# Side-chain changes in a minibinder against an archaeal tryptophan repeat protein

The target is a tryptophan repeat gene family protein from a Candidatus Woesearchaeota archaeon.

Target sequence: MKKLTPEQIENIRKDPNKWDWQDLSIIYKLTESFIKEFQDRVDWWAVSANQELSEDFIREFQDKVYWGWTSYYKQLSEDFIREFQDKVDWYRLVNSQKFSESFFLEFKNKLFHEEYFKNCCYYKNYHNIKHFLKYGMKLDDDLKKCLIR

Starting binder sequence: MLKITVMFIDDGLAEAKAGNTVYNVIVNAPTVEGKLALAVRQVRARRGDPVESADVDLSRERASITTRDGKRYAARVRYFPEIGAAIFDIEPA

Backbone model:
């Protein structure tokens, strides 16, 4: 991922309309301060996928971030996920996060579905797979092949 | 010019963005080029411009798209494997 030089940043400030903000948001590593300065120009769908964002930054921009990519790419604390339980994408989280057993049980009604277990196996999230198995999910022959691969 | 950005979720699913719209797309194909062709077909069909053929050549960073009305479009395609993303810049017919 490319870095913006101080000269490039100054040129962006002088004439922000000359720049392709989708390309900037995908190709360049952007700091949180830069994203905040240009919050009405960056592509938040791309930023949420590609840029490093702290939980405090995501909280500040909770109405701008794309929660699908935030759930897929970001490592989120269990407290943060609980705070945003109505915004996060639970399907993507079960693949991307390592839940404690107590957290898994707290949200069992959101998590304990056969489709989520199968996807967890595809991503080889063994930490969460063991929770599913402990509470009654079964590996069929296709899933066993996927994991052994 | 139409920009379509594709970001893969897994082997069979992606999101694609065109204009201000994000599309869920099914990309069940054996190659990345095939997956990207399927993504472009679905986005254009959803935008009312169904595709007859789409060919993606990542080695040349090019794609060609023919719509059912016979119009032909050339595109530049840039693939970023480290983030599982591709950017299509599709020229007017």

The structures and binding effects described here, however plausible, are all predictions and have not been measured.

## The binder's strands near target W69 and R92

The first variant is E15Y. In the binder's second strand, E15 forms a salt bridge with target R92, hydrogen-bonds to W45 and Y66, and lies against Y66 and W69. The variant is predicted to bind less avidly than the starting design, which remains the parent sequence. The tyrosine meets target W45 and W69 and hydrogen-bonds to R92, but its ring apparently cannot make up for the loss of the charge and of the bonds to W45 and Y66.

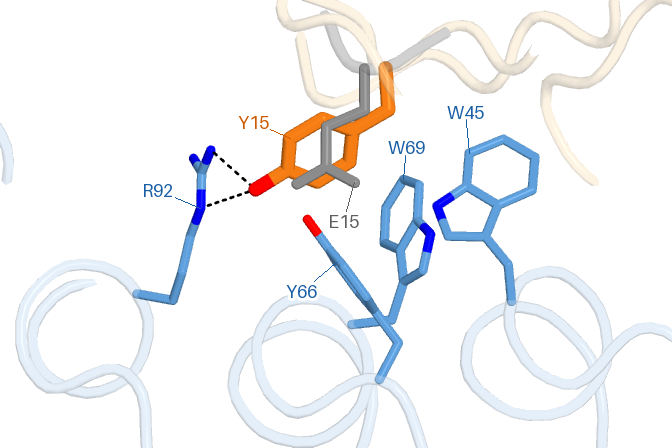
E15Y near target W45, Y66, W69 and R92, with the old side chain in gray, the new one in orange and target residues in blue. The close-ups each come from a single predicted structure, whose polar contacts are dashed; the discussion ignores those that don't recur across predictions.

I9L alters the first strand, where I9 rests against target W69 and R92 and makes backbone hydrogen bonds to Y72 and Y123. The predicted affinity improves, and this variant becomes the parent sequence. Leucine keeps these contacts and also lies against target Y72, perhaps because branching farther from the backbone brings its methyl groups within reach of that ring.

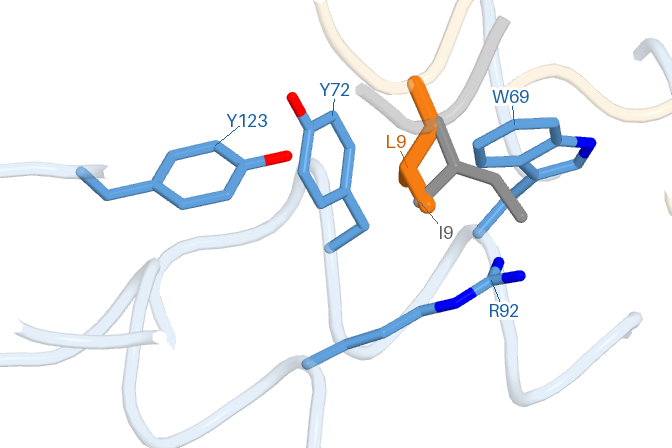
I9L among target W69, Y72, R92 and Y123.

E15G+I83V removes the glutamate that links target W45, Y66 and R92, and shortens a loop residue that only grazes target M1, I26, N50 and Y73. In the model, this variant engages the target far less strongly than the parent sequence does. G15 hardly reaches W45 and W69, while V83 settles against M1 and N50. Binder F8 and D10 gain hydrogen bonds to target Y73 and Y72, respectively, but binder M7 loses W69 and L9 loses its backbone bond to Y72. The missing glutamate is the likelier cause, although the changes are not separated.

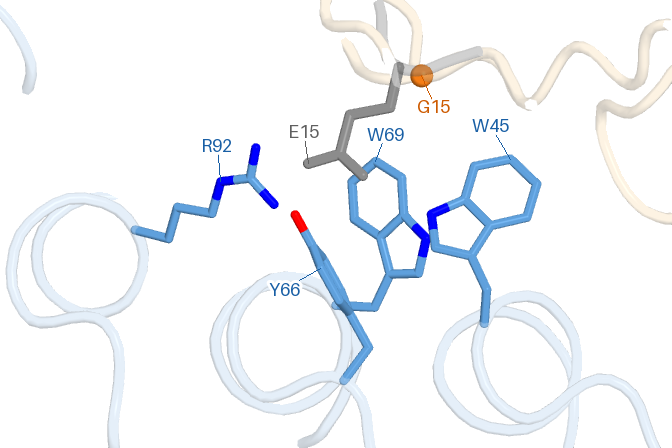
E15G beside target W45, Y66, W69 and R92.

E15N+R78K changes both the partner of target R92 and the sixth-strand arginine that forms a salt bridge with target D23. The predicted consequence is greatly weakened binding. No reliable bound arrangement emerges. Asparagine is shorter than glutamate and uncharged, and lysine lacks arginine's broad guanidinium group, so either change could contribute.

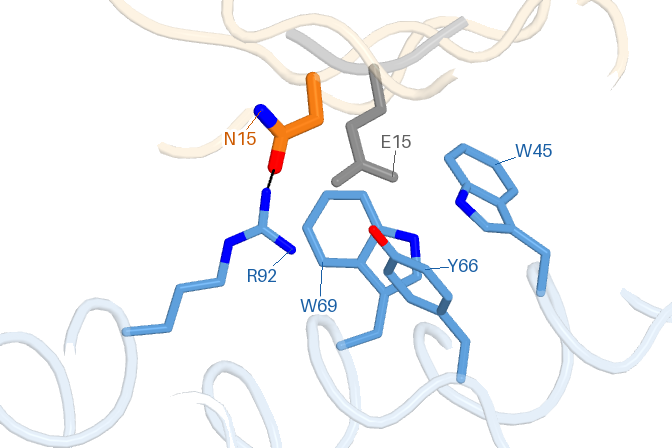
E15N with target W45, Y66, W69 and R92.

E15D shortens the binder's glutamate by one methylene while retaining the charge that pairs with target R92. With this change, the parent sequence is expected to remain much the better binder. The variant cannot be placed on the target with confidence. Charge alone thus seems insufficient: the carboxylate probably needs glutamate's reach to meet target W45, Y66 and R92 together.

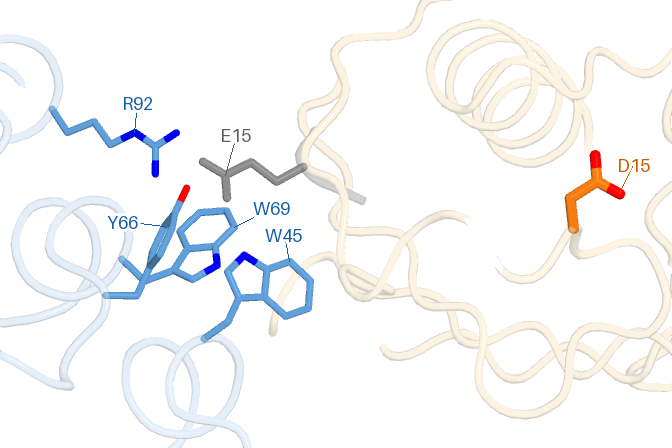
E15D, laid onto the parent's pose, near target W45, Y66, W69 and R92.

## The face against target W45 and its margins

T5V+M7F changes neighbouring side chains on the first strand. T5 touches target I26 and W45, and M7 lies against W45, A46, A49 and W69. Modelled binding improves, and both changes enter the parent sequence. V5 adds contact with target Q22, while F7 keeps the methionine's partners. Replacing a hydroxyl with a methyl group and a flexible chain with an aromatic ring may each suit this largely nonpolar helical surface, but their shares of the gain are unknown.

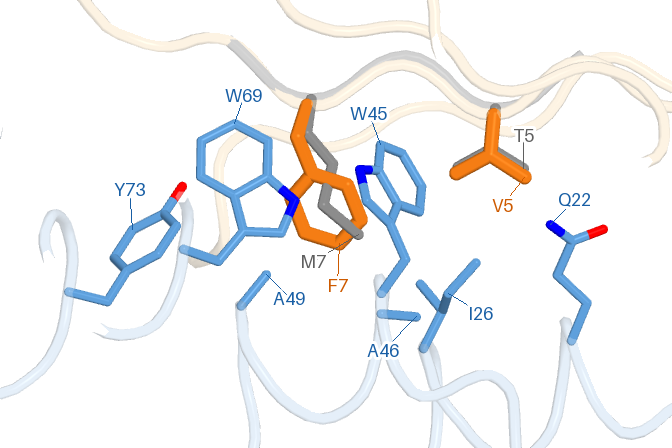
T5V+M7F against target Q22, I26, W45, A46, A49 and W69.

I83R puts a charge in the binder loop where isoleucine only brushes target M1, I26, N50 and Y73. This variant is expected to bind about as well as the parent sequence, and is not carried forward. The arginine leans on target M1 and N50 without forming a salt bridge, which suggests a peripheral position with little influence.

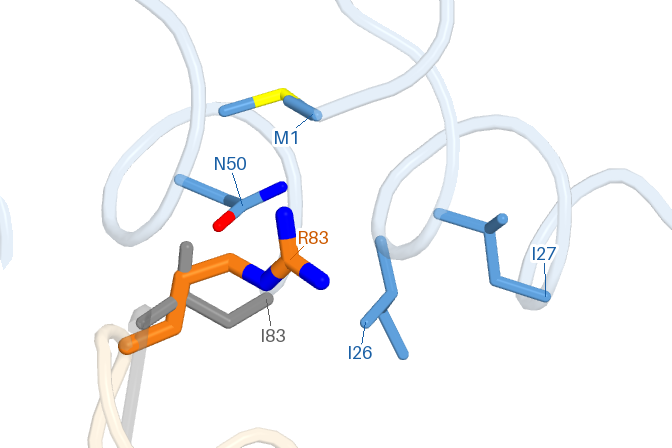
I83R near target M1, I26, I27 and N50.

F7H+V22A replaces the ring lying against target W45, A46, A49 and W69, and trims a third-strand valine that also touches W45. The computed affinity declines sharply, so the parent sequence stands. H7 hydrogen-bonds to target N50 but loses A46, A22 still touches W45, and binder I83 gains contact with target I26. Both changes reduce nonpolar surface around W45, which may cost more than the new bond repays.

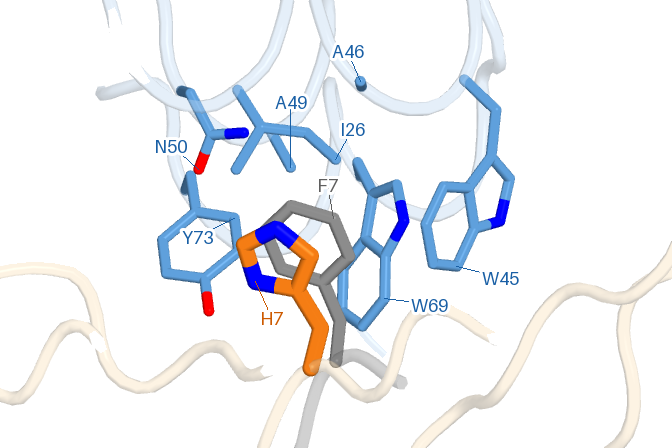
F7H among target W45, A46, A49, N50 and W69.

D10P changes a first-strand aspartate that rests against target Y122 and Y123. The modelled variant engages the target about as strongly as the parent sequence does, and D10 is retained. Proline keeps Y123 and exchanges Y122 for Y72. The acid seems dispensable here, and a proline ring can lie comfortably against tyrosines.

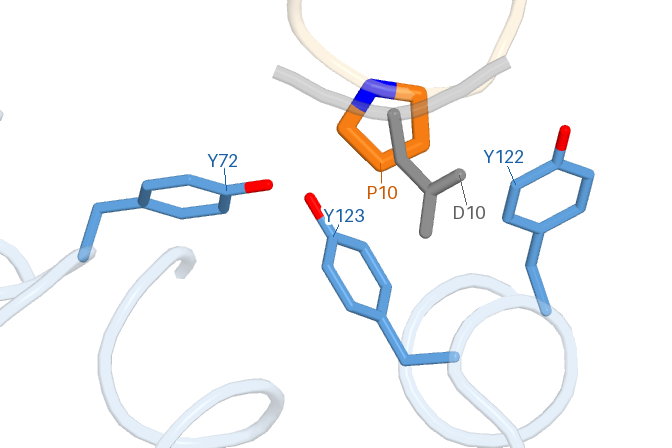
D10P beside target Y72, Y122 and Y123.

E15V+A16S replaces the glutamate bonded to target W45, Y66 and R92, along with the next binder residue, which has only glancing contact with W45. The expected consequence is severely weakened binding. V15 touches W45 and W69 but makes none of the polar bonds, S16 has no lasting contact, and binder L9 loses target R92. Loss of the carboxylate would fit the earlier results at position 15, though a contribution from serine cannot be excluded.

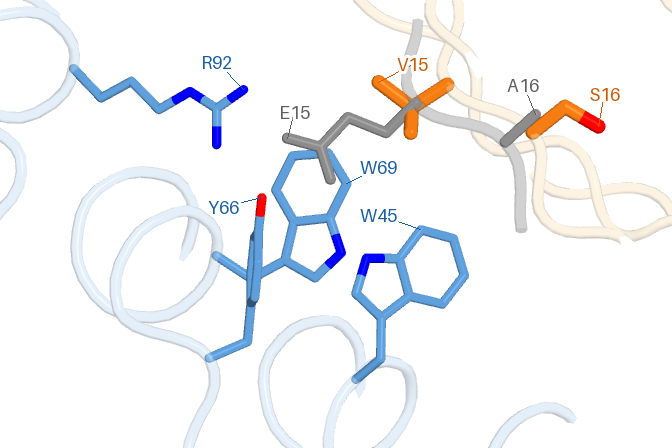
E15V+A16S near target W45, Y66, W69 and R92.

F7W enlarges the binder's ring that sits against target W45, A46, A49 and W69. With this change, the parent sequence is predicted to be outperformed, and the variant takes its place. Tryptophan keeps those partners and extends to target I26 and N50. The small side chains of A46 and A49 probably leave room that the broader indole fills more completely.

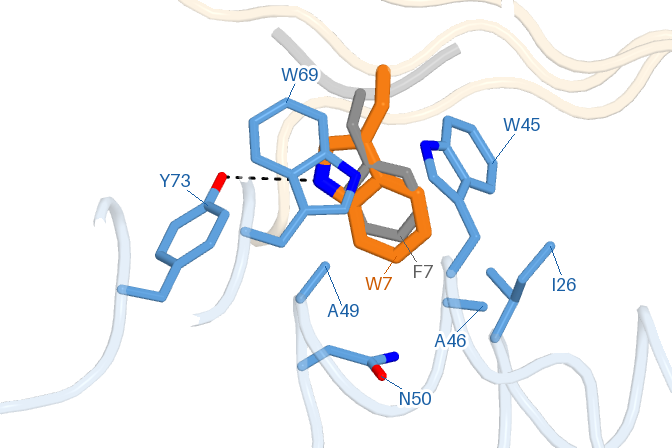
F7W against target I26, W45, A46, A49, N50 and W69.

## The salt bridges and their neighbours

R78K, now on its own, changes the binder's partner for target D23. Predicted binding deteriorates, and the arginine stays. The lysine makes no steady contact with the target, and elsewhere binder L9 loses its backbone bond to target Y72. Arginine's greater reach and forked tip seem to sustain a salt bridge that positive charge alone does not.

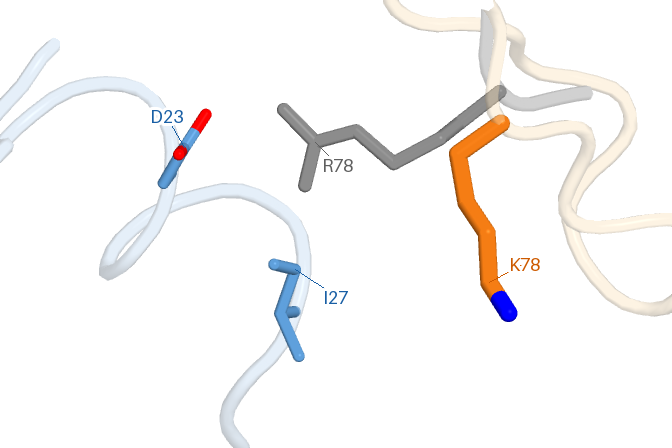
R78K near target D23 and I27.

K17H changes a second-strand lysine that forms a salt bridge with target D43 and lies along W45. This variant is predicted to bind far less avidly than the parent sequence. Its position on the target is uncertain, so new contacts cannot be assigned. Histidine is shorter and mostly neutral, and presumably pairs poorly with D43.

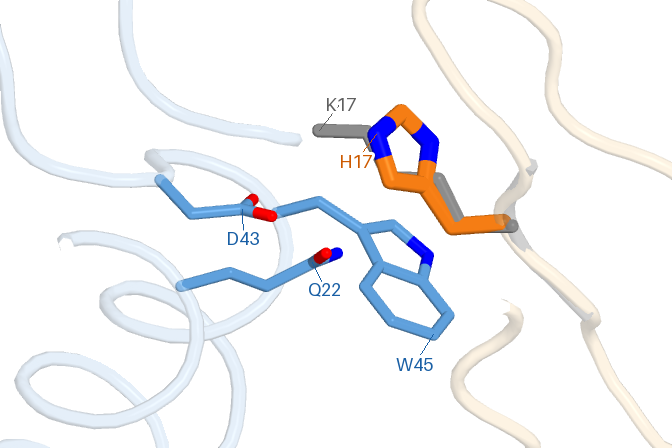
K17H, laid onto the parent's pose, near target Q22, D43 and W45.

E15W puts an indole in place of the carboxylate held by target W45, Y66 and R92. The predicted affinity falls steeply, and no dependable model of the complex results. Despite its aromatic surroundings, this position appears to need a hydrogen-bond acceptor of the right reach. Tyrosine could still bond to R92, which may explain its smaller penalty.

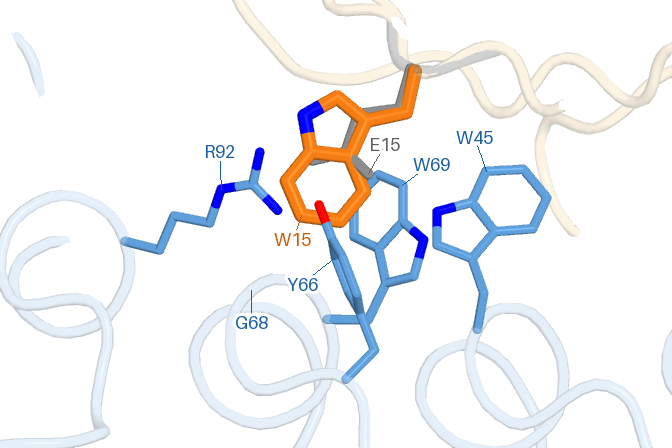
E15W, laid onto the parent's pose, among target W45, Y66, W69 and R92.

R78L+I87L replaces the arginine paired with target D23 and a seventh-strand isoleucine touching target I26 and I27. In the prediction, this variant engages the target much less strongly than the parent sequence does. L78 finds no stable partner, and L87 keeps I26 but loses I27. Binder K3 also loses target Q22, while binder I83 gains N50. The broken salt bridge probably contributes, as with R78K, and poorer packing at position 87 may add to the loss.

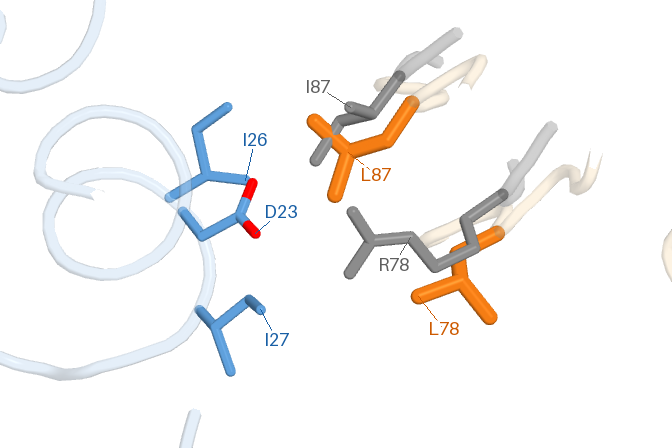
R78L+I87L beside target D23, I26 and I27.

W7E+K17R changes the indole lying against target I26, W45, A46, A49, N50 and W69, together with the lysine paired with D43. The computed consequence is a large loss of binding, with no trustworthy placement on the target. A carboxylate in the mostly nonpolar site of W7 is the more obvious liability, but the effect of arginine at position 17 is not isolated.

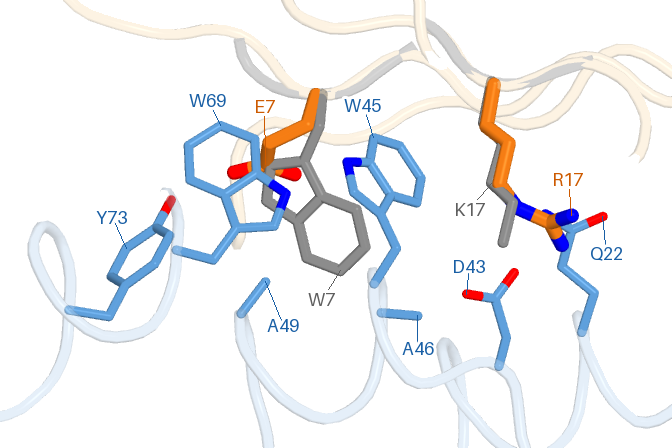
W7E+K17R, laid onto the parent's pose, near target D43, W45, A46, A49 and W69.

## The interface as a whole

The best design is the F7W variant, which differs from the start by T5V+M7W+I9L. It is predicted to bind far better than the starting design, and its interface is modelled with confidence.

Final binder sequence: MLKIVVWFLDDGLAEAKAGNTVYNVIVNAPTVEGKLALAVRQVRARRGDPVESADVDLSRERASITTRDGKRYAARVRYFPEIGAAIFDIEPA

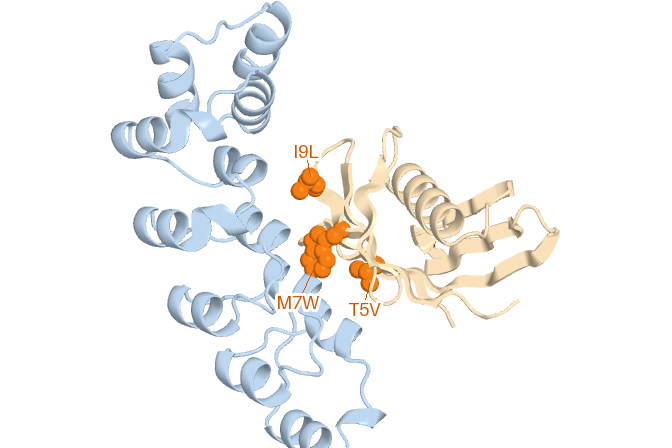
The final complex, with the target in pale blue, the binder in pale orange and side chains that differ from the start as orange spheres.

The predictions favor a nonpolar first strand laid across the target's helices. Binder position 7 does best with tryptophan, spanning target I26, W45, A46, A49, N50 and W69, and position 9 with leucine against W69, Y72 and R92. Valine suits position 5, although it is tested only alongside M7F. Binder V22, F80 and I87 extend the nonpolar contact over target W45, I26 and I27, but their individual importance is not established.

Around this patch, the predictions favor long charged side chains on the binder: glutamate at 15 for target R92, W45 and Y66, lysine at 17 for D43, and arginine at 78 for D23. Binder K3 also pairs with target D20 and D23, though it is never varied. Positions 10 and 83 appear more permissive, accepting proline and arginine, respectively. The changes to avoid, by these predictions, are replacing E15, removing the charge at 17 or 78, shortening the side chains at 15 or 78 even with the charge kept, and probably putting a smaller, polar residue at 7.